# Shaping a minibinder against a DUF7689 protein

Our target was a DUF7689 domain-containing protein from Flavobacteriaceae, and the sequence here may cover just one domain. Its site, formed mostly by strands and loops, offered aromatic and aliphatic patches interspersed with polar and charged side chains. Every structure and binding effect I describe was predicted by a model, and none should be taken as an experimental result.

The target: MAQKNLHNENIFKAFPLLKNDPGYRIKDDASPDYNCIAWAANKSDLWYQPLPEDNRPVIRLDGVVFDWPFGLPFSSDPKVLIKLFEFLNYTCCQDPIYEEGYKKVALYQKNNEFTHAARQLTYKNDKGIWSSKLGEGPLITHTDPYLIEGIAYGQVYQIMKKSML

The starting binder, 88 residues long: MVFYDVFESDEALARPVALLIASSAEQTDDEEKLKRFAKAYLKMYGLDEIVDFDEVWKALMKFKETGSEDALQELIKLLLKYYEKSKQ

Predicted complex (target, then binder):
């Protein structure tokens, strides 16, 4: 309870709309092993981030793995992140509402650079709730992708969906 | 940037970029490639117009030659110093 409240204070400072979000919780503790983009791509064992084309993967001195898949360019252009998810068989859509048989991601940008990717959950009591890995910080949930817009991540610029079949 | 941490501090920004640069130095012997990688990471983390690259390179080469934890900490402290200076 007390430790959870200290985490919440820091998170609500960065994402003030989460204070009153009934879908908000800390789903998993902080972890250095994966980031937001990897999480959105259904991975929890590496970081996805832009790397020079001839320096992939990078295994950090502490063992954390960094990669940039599919031959993607070394760029934070928002279109590059769309391309990443297109390689994973996502297609662009406009609606963050849960659709049976689909999974969705939301892509964020600030100042024409992508900043974050959120993943819609599809299992049991979390169906339709969104989740975000906060760098090396915790994995959180939020009712919709717009509740974490602001100074940290800027704005959602694209929702994408993939058939689960 | 794409790795925003809600508990962000200058050390939390300086340490990841230092570790990426140092780890790249362990993975390549090609000096021209390593310079390109180091500059690219500095740019991605917003440090490229702040740092003196020659000082960063000297610290990196000390780490690459020695493999020592002390040399790695010197690189981290150097980048942190630049971050702190840029705010003043």
């Amino acid at each position: 309870m007390a430790q959870k409240n200290l985490h919440n204070e820091n998170i609500f400072k960065a994402f003030p709309l989460l204070k009153n979000d009934p879908g908000y919780r800390i789903k998993d503790d902080a972890s250095p092993d994966y980031n937001c983009i990897a999480w959105a791509a259904n991975k929890s064992d590496l970081w996805y981030q832009p790397l020079p084309e001839d320096n992939r993967p990078v295994i950090r001195l502490d063992g954390v793995v960094f990669d940039w898949p599919f031959g993607l360019p070394f760029s934070s252009d928002p279109k590059v992140l769309i391309k990443l998810f297109e390689f994973l068989n996502y297609t662009c859509c406009q609606d963050p509402i849960y659709e049976e048989g689909y999974k969705k991601v939301a892509l964020y940008q600030k100042n024409n650079e992508f900043t974050h990717a959120a993943r819609q959950l599809t299992y049991k009591n979390d169906k339709g709730i969104w989740s975000s890995k906060l760098g090396e910080g915790p994995l959180i949930t939020h009712t919709d992708p717009y509740l974490i817009e602001g100074i940290a991540y800027g704005q959602v610029y694209q929702i994408m969906k993939k058939s689960m079949l | 940037m794409v790795f925003y941490d809600v508990f962000e501090s200058d050390e939390a920004l300086a340490r990841p970029v230092a570790l990426l640069i140092a780890s790249s130095a362990e993975q390549t012997d090609d000096e021209e490639k390593l310079k390109r990688f180091a500059k690219a990471y500095l740019k991605m983390y917003g440090l490229d117009e702040i740092v003196d690259f020659d000082e960063v390179w000297k610290a990196l080469m000390k780490f690459k030659e020695t493999g020592s934890e002390d040399a790695l900490q010197e690189l981290i402290k150097l980048l942190l110093k630049y971050y702190e200076k840029s705010k003043q």

A script chose the mutations, always in the binder. Each design was built on the best so far, which I'll call the incumbent, and compared with it.

## Helix 2 and the target's P52–N55 loop

We began with F37→M. The phenylalanine, in binder helix 2, rested against target P52, D54 and N55. The mutation left us with a much weaker predicted binder. Methionine kept P52 and N55 but lost D54, and new salt bridges elsewhere did not compensate. This loop probably preferred a broad ring to a flexible chain.

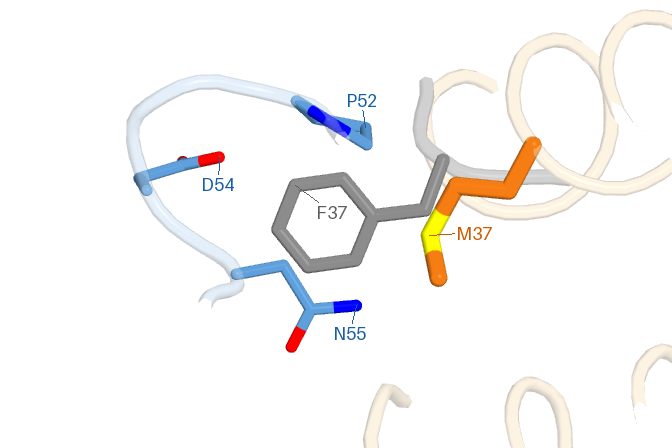
F37→M beside target P52, D54 and N55, with the old side chain gray, the new one orange and target residues blue. These views use one predicted model apiece and draw its polar contacts as dashes; the discussion ignores those that don't recur across predictions.

## The N-terminal loop and helix 1

Next came Y4→Q, at a tyrosine in the binder's N-terminal loop that lay against target A152 and Y153. Following this mutation, the binder was predicted to bind about as strongly as before. Glutamine only grazed target W47, suggesting that the ring's contacts had been worth little. We kept the starting design.

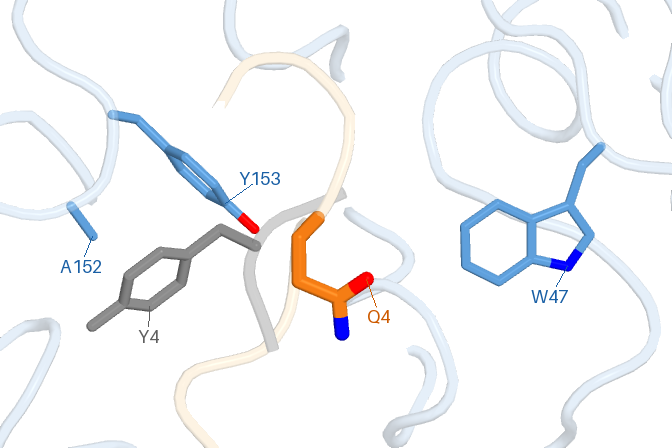
Y4→Q with target W47, A152 and Y153.

In helix 1, P16→Q replaced a proline that had no lasting contact with the target. What we got was an improvement in predicted binding, and a new incumbent. Glutamine settled against target W47 and F66, plausibly covering aromatic surface that proline could not reach.

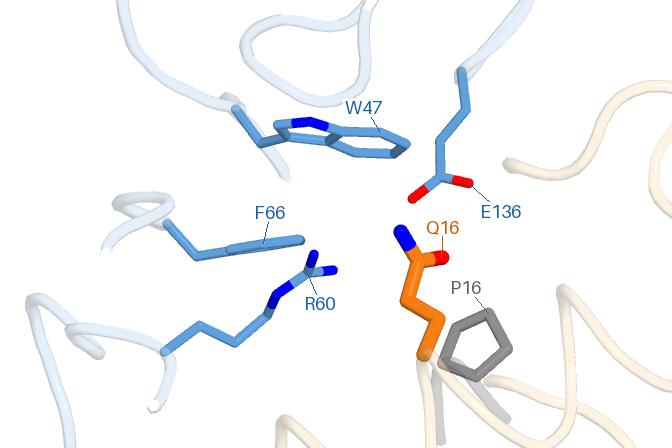
P16→Q with target W47, R60, F66 and E136.

M1→G removed the binder's first side chain, which had no consistent partner in this incumbent. With glycine, the modelled complex seemed just as tightly bound. Its backbone hydrogen-bonded to target Y153, apparently to little net effect, and methionine stayed.

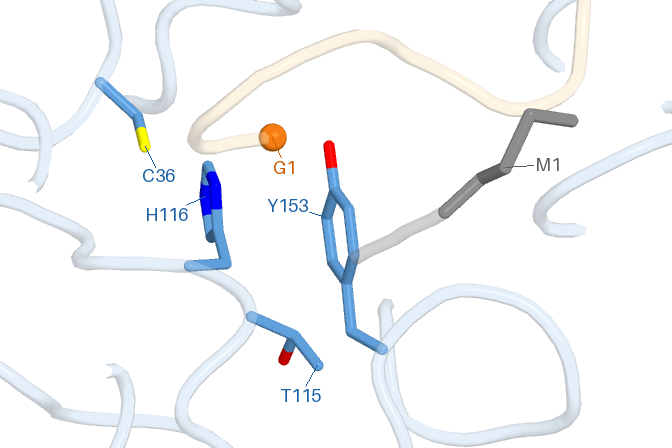
M1→G near target C36, T115, H116 and Y153, with the old binder superimposed on the new pose.

## Helix 2 against target P50 and F74

M44→I altered a helix 2 methionine nestled against target P50 and F74. Computationally, this design bound less favorably than the incumbent. Isoleucine touched both partners too, so those contacts don't explain the decline. Its branching near the backbone may have fitted poorly, and binder Q27 also lost a hydrogen bond to target N55.

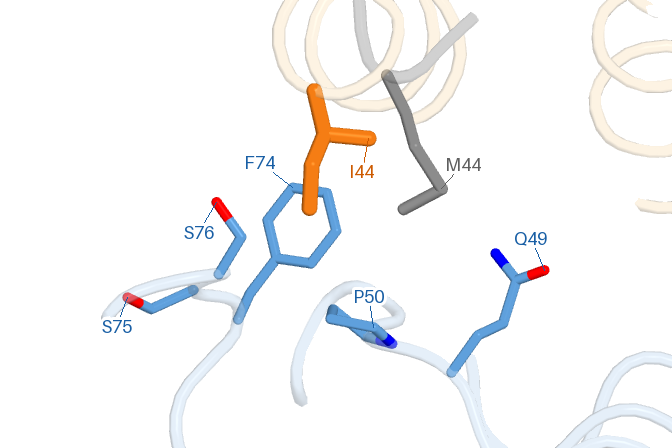
M44→I with target Q49, P50, F74, S75 and S76.

M44→E put a charge against the same pair. The sequence containing it was predicted to bind more loosely. Glutamate lost target P50 and only brushed F74, probably because a nonpolar patch could not repay a carboxylate for shedding water.

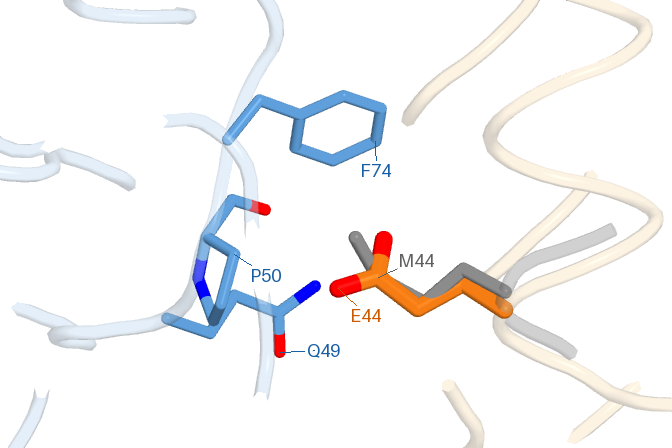
M44→E with target Q49, P50 and F74.

## Around target W47 and E136

Q16→D exchanged the glutamine lying on target W47 and F66 for a shorter, acidic residue. That left the binder weaker in the prediction. Aspartate formed a salt bridge with target R60, but gave up the aromatic packing and sat near the negative charge of target E136. Those costs seem to have outweighed the bridge.

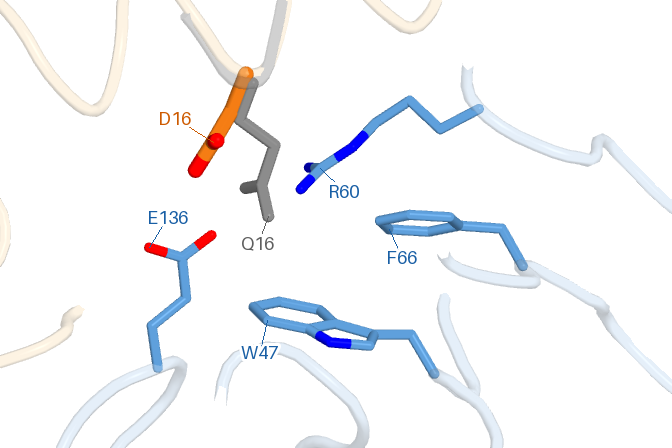
Q16→D with target W47, R60, F66 and E136.

In the binder's loop, D5→Y replaced an aspartate that touched target L134 and hydrogen-bonded to the G135 backbone. Afterward, computed binding was about as strong as before. Tyrosine merely skimmed target W47, so the aspartate's contacts appeared dispensable, though the incumbent stayed unchanged.

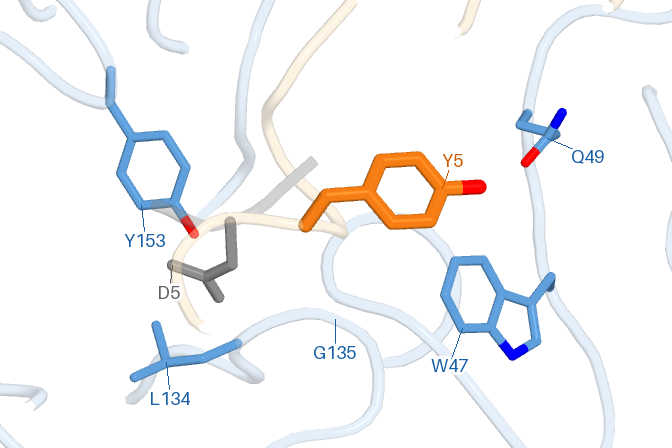
D5→Y with target W47, Q49, L134, G135 and Y153.

Then E8→M and M44→L arrived together. The loop glutamate had hydrogen-bonded to the backbone of target E136 while sitting near its like charge; the methionine had rested on target P50 and F74. Introducing the pair improved predicted binding, and both were carried forward.

Binder M8 now lay against target W47 and E136, L44 kept target P50, and binder V2 gained a backbone hydrogen bond to target E113. Trading repulsion for packing is an attractive explanation, but neither mutation was tried alone, so I can't divide the credit.

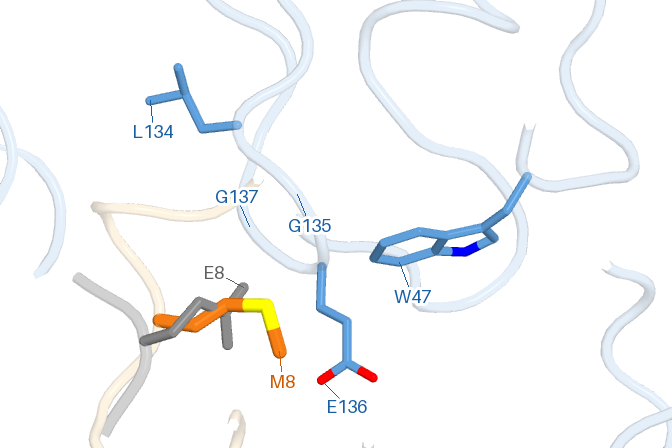
E8→M with target W47 and L134 through G137.

## Helix 1 along target V58–L61

S23→F enlarged a serine that sat against target R60 and hydrogen-bonded to the L61 backbone. With phenylalanine, the modelled complex seemed far more loosely bound. The ring met target V58 and I59 instead, while binder Q27 lost hydrogen bonds to target N55 and the P57 and I59 backbone. The bulk probably disturbed the helix's close approach.

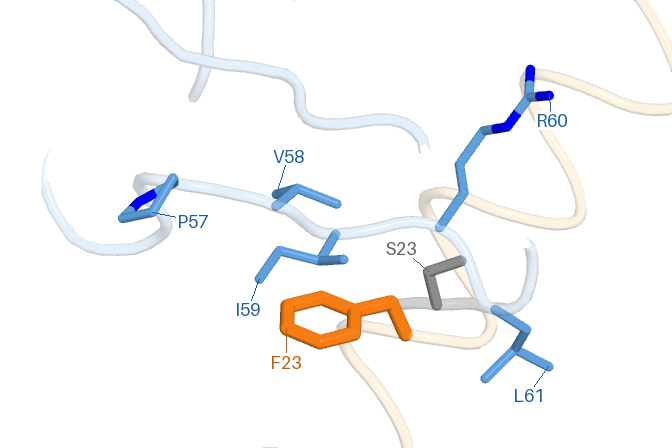
S23→F with target P57 through L61.

What about S23→N, which set an amide by target R60 and L61? Computationally, it compared unfavorably with the incumbent. Asparagine touched target V58 but reproduced neither of serine's contacts, and binder L19 slipped off target L61. Polarity alone was apparently insufficient where a small hydroxyl had fitted.

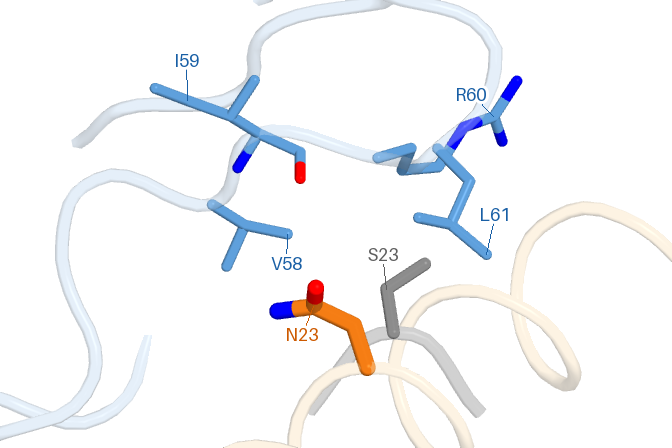
S23→N with target V58, I59, R60 and L61.

Q16→K took us back to the glutamine on target W47 and F66, which by now also hydrogen-bonded to R60. The sequence containing lysine was predicted to bind much more loosely. Of those partners, only W47 remained, and repulsion from R60 may have contributed. With target R60 and E136 both nearby, either charge could meet an unfriendly neighbor, consistent with the aspartate result.

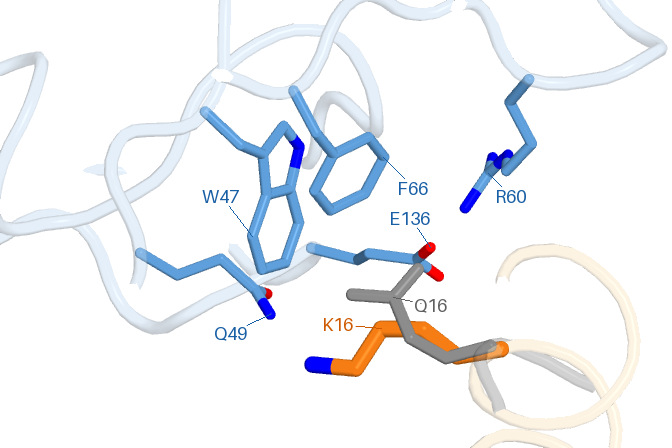
Q16→K with target W47, Q49, R60, F66 and E136.

One helical turn along, L20→V shortened a leucine that spanned target V58 and F66. This left a far weaker predicted binder. Valine held F66 and touched target R60 but lost V58, suggesting that hydrophobicity needed to come with enough reach.

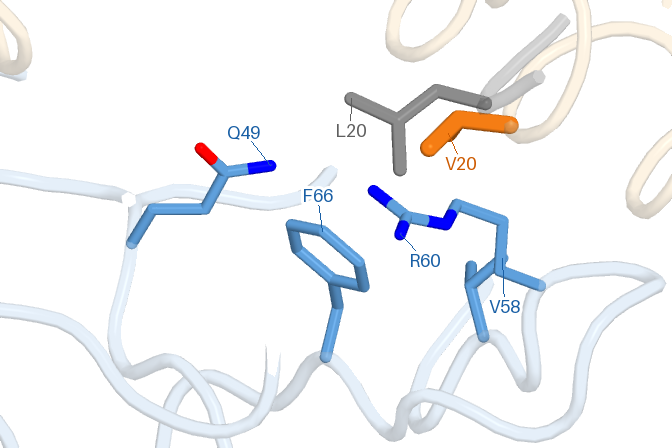
L20→V with target Q49, V58, R60 and F66.

L20→A trimmed that same bridging leucine to a methyl group. Following this mutation, the binder bound much more weakly in the model. Alanine retained only target F66, probably leaving a gap beside V58.

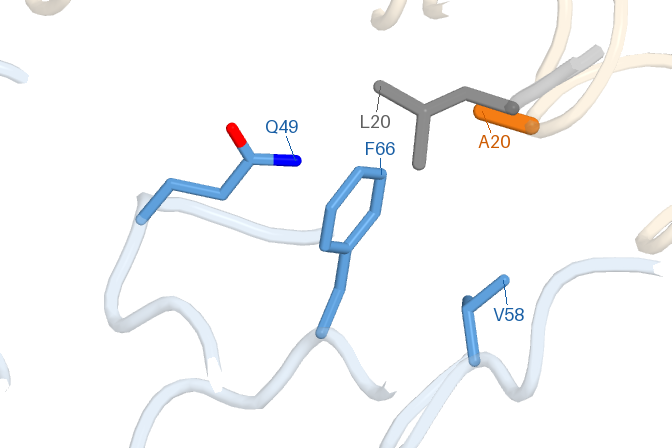
L20→A with target Q49, V58 and F66.

Y4→F and L20→K came as a pair. The tyrosine no longer had a regular target contact, while the leucine still joined target V58 and F66. What we got was a steep decline in predicted binding. Phenylalanine only glanced off target T115 and Y153. Lysine touched target F66 and hydrogen-bonded to Q49, but again V58 was lost. The earlier designs make me suspect position 20, although this pairing could not isolate it.

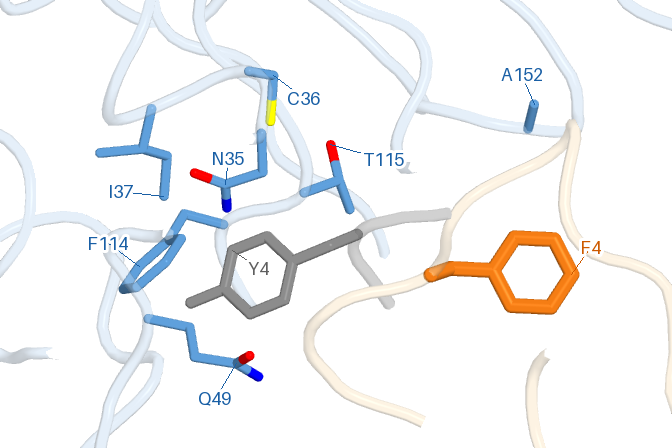
Y4→F with target N35, C36, I37, F114, T115 and A152.

## Helix 2 beside target D54

F37→W revisited the phenylalanine against target P52, D54 and N55. With tryptophan, the modelled complex seemed more tightly bound, and this design became the incumbent. The indole kept those partners and added a hydrogen bond to D54, although binder Q16 and Q27 lost hydrogen bonds elsewhere. Set beside the methionine result, this suggested that the loop rewarded a flat aromatic face, especially one with a donor for the aspartate.

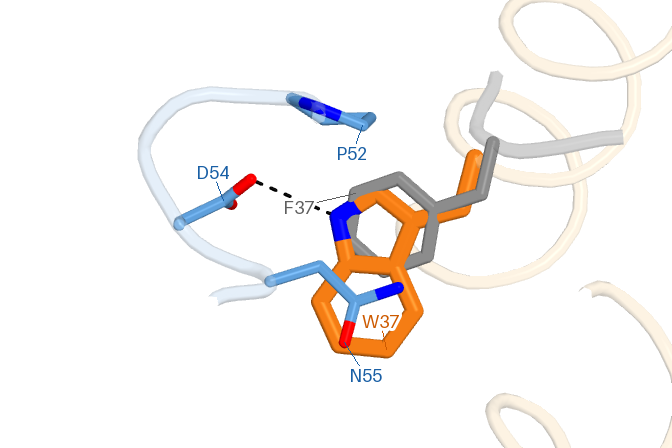
F37→W with target P52, D54 and N55.

## The interface as a whole

That last design was the best overall. It carried E8→M, P16→Q, F37→W and M44→L, and was predicted to bind far better than the start, with a confidently modelled interface.

Its sequence: MVFYDVFMSDEALARQVALLIASSAEQTDDEEKLKRWAKAYLKLYGLDEIVDFDEVWKALMKFKETGSEDALQELIKLLLKYYEKSKQ

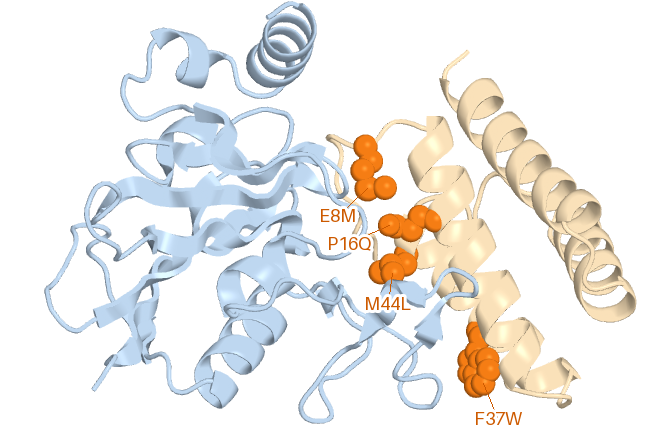
The final complex, with the target pale blue, the binder pale orange and side chains that differ from the start as orange spheres.

So what did this target want? On binder helix 1, the predictions favored neutral glutamine at 16 over target W47 and F66, leucine at 20 reaching target V58 and F66, and a small serine at 23 bonding to the target's L61 backbone. On helix 2, they favored an aromatic at 37, preferably tryptophan, and methionine or leucine at 44 against target P50 and F74. Leucine was tested only alongside methionine at 8, which removed an acid near target E136.

Binder positions 1, 4 and 5 tolerated the single mutations tried. Binder F3, F7 and Y41 supplied further packing, and R36 a salt bridge to target D54, but their importance went untested. The predictions argued against charge at 16, shorter or probably charged residues at 20, extra bulk at 23, losing the ring at 37, and isoleucine or glutamate at 44.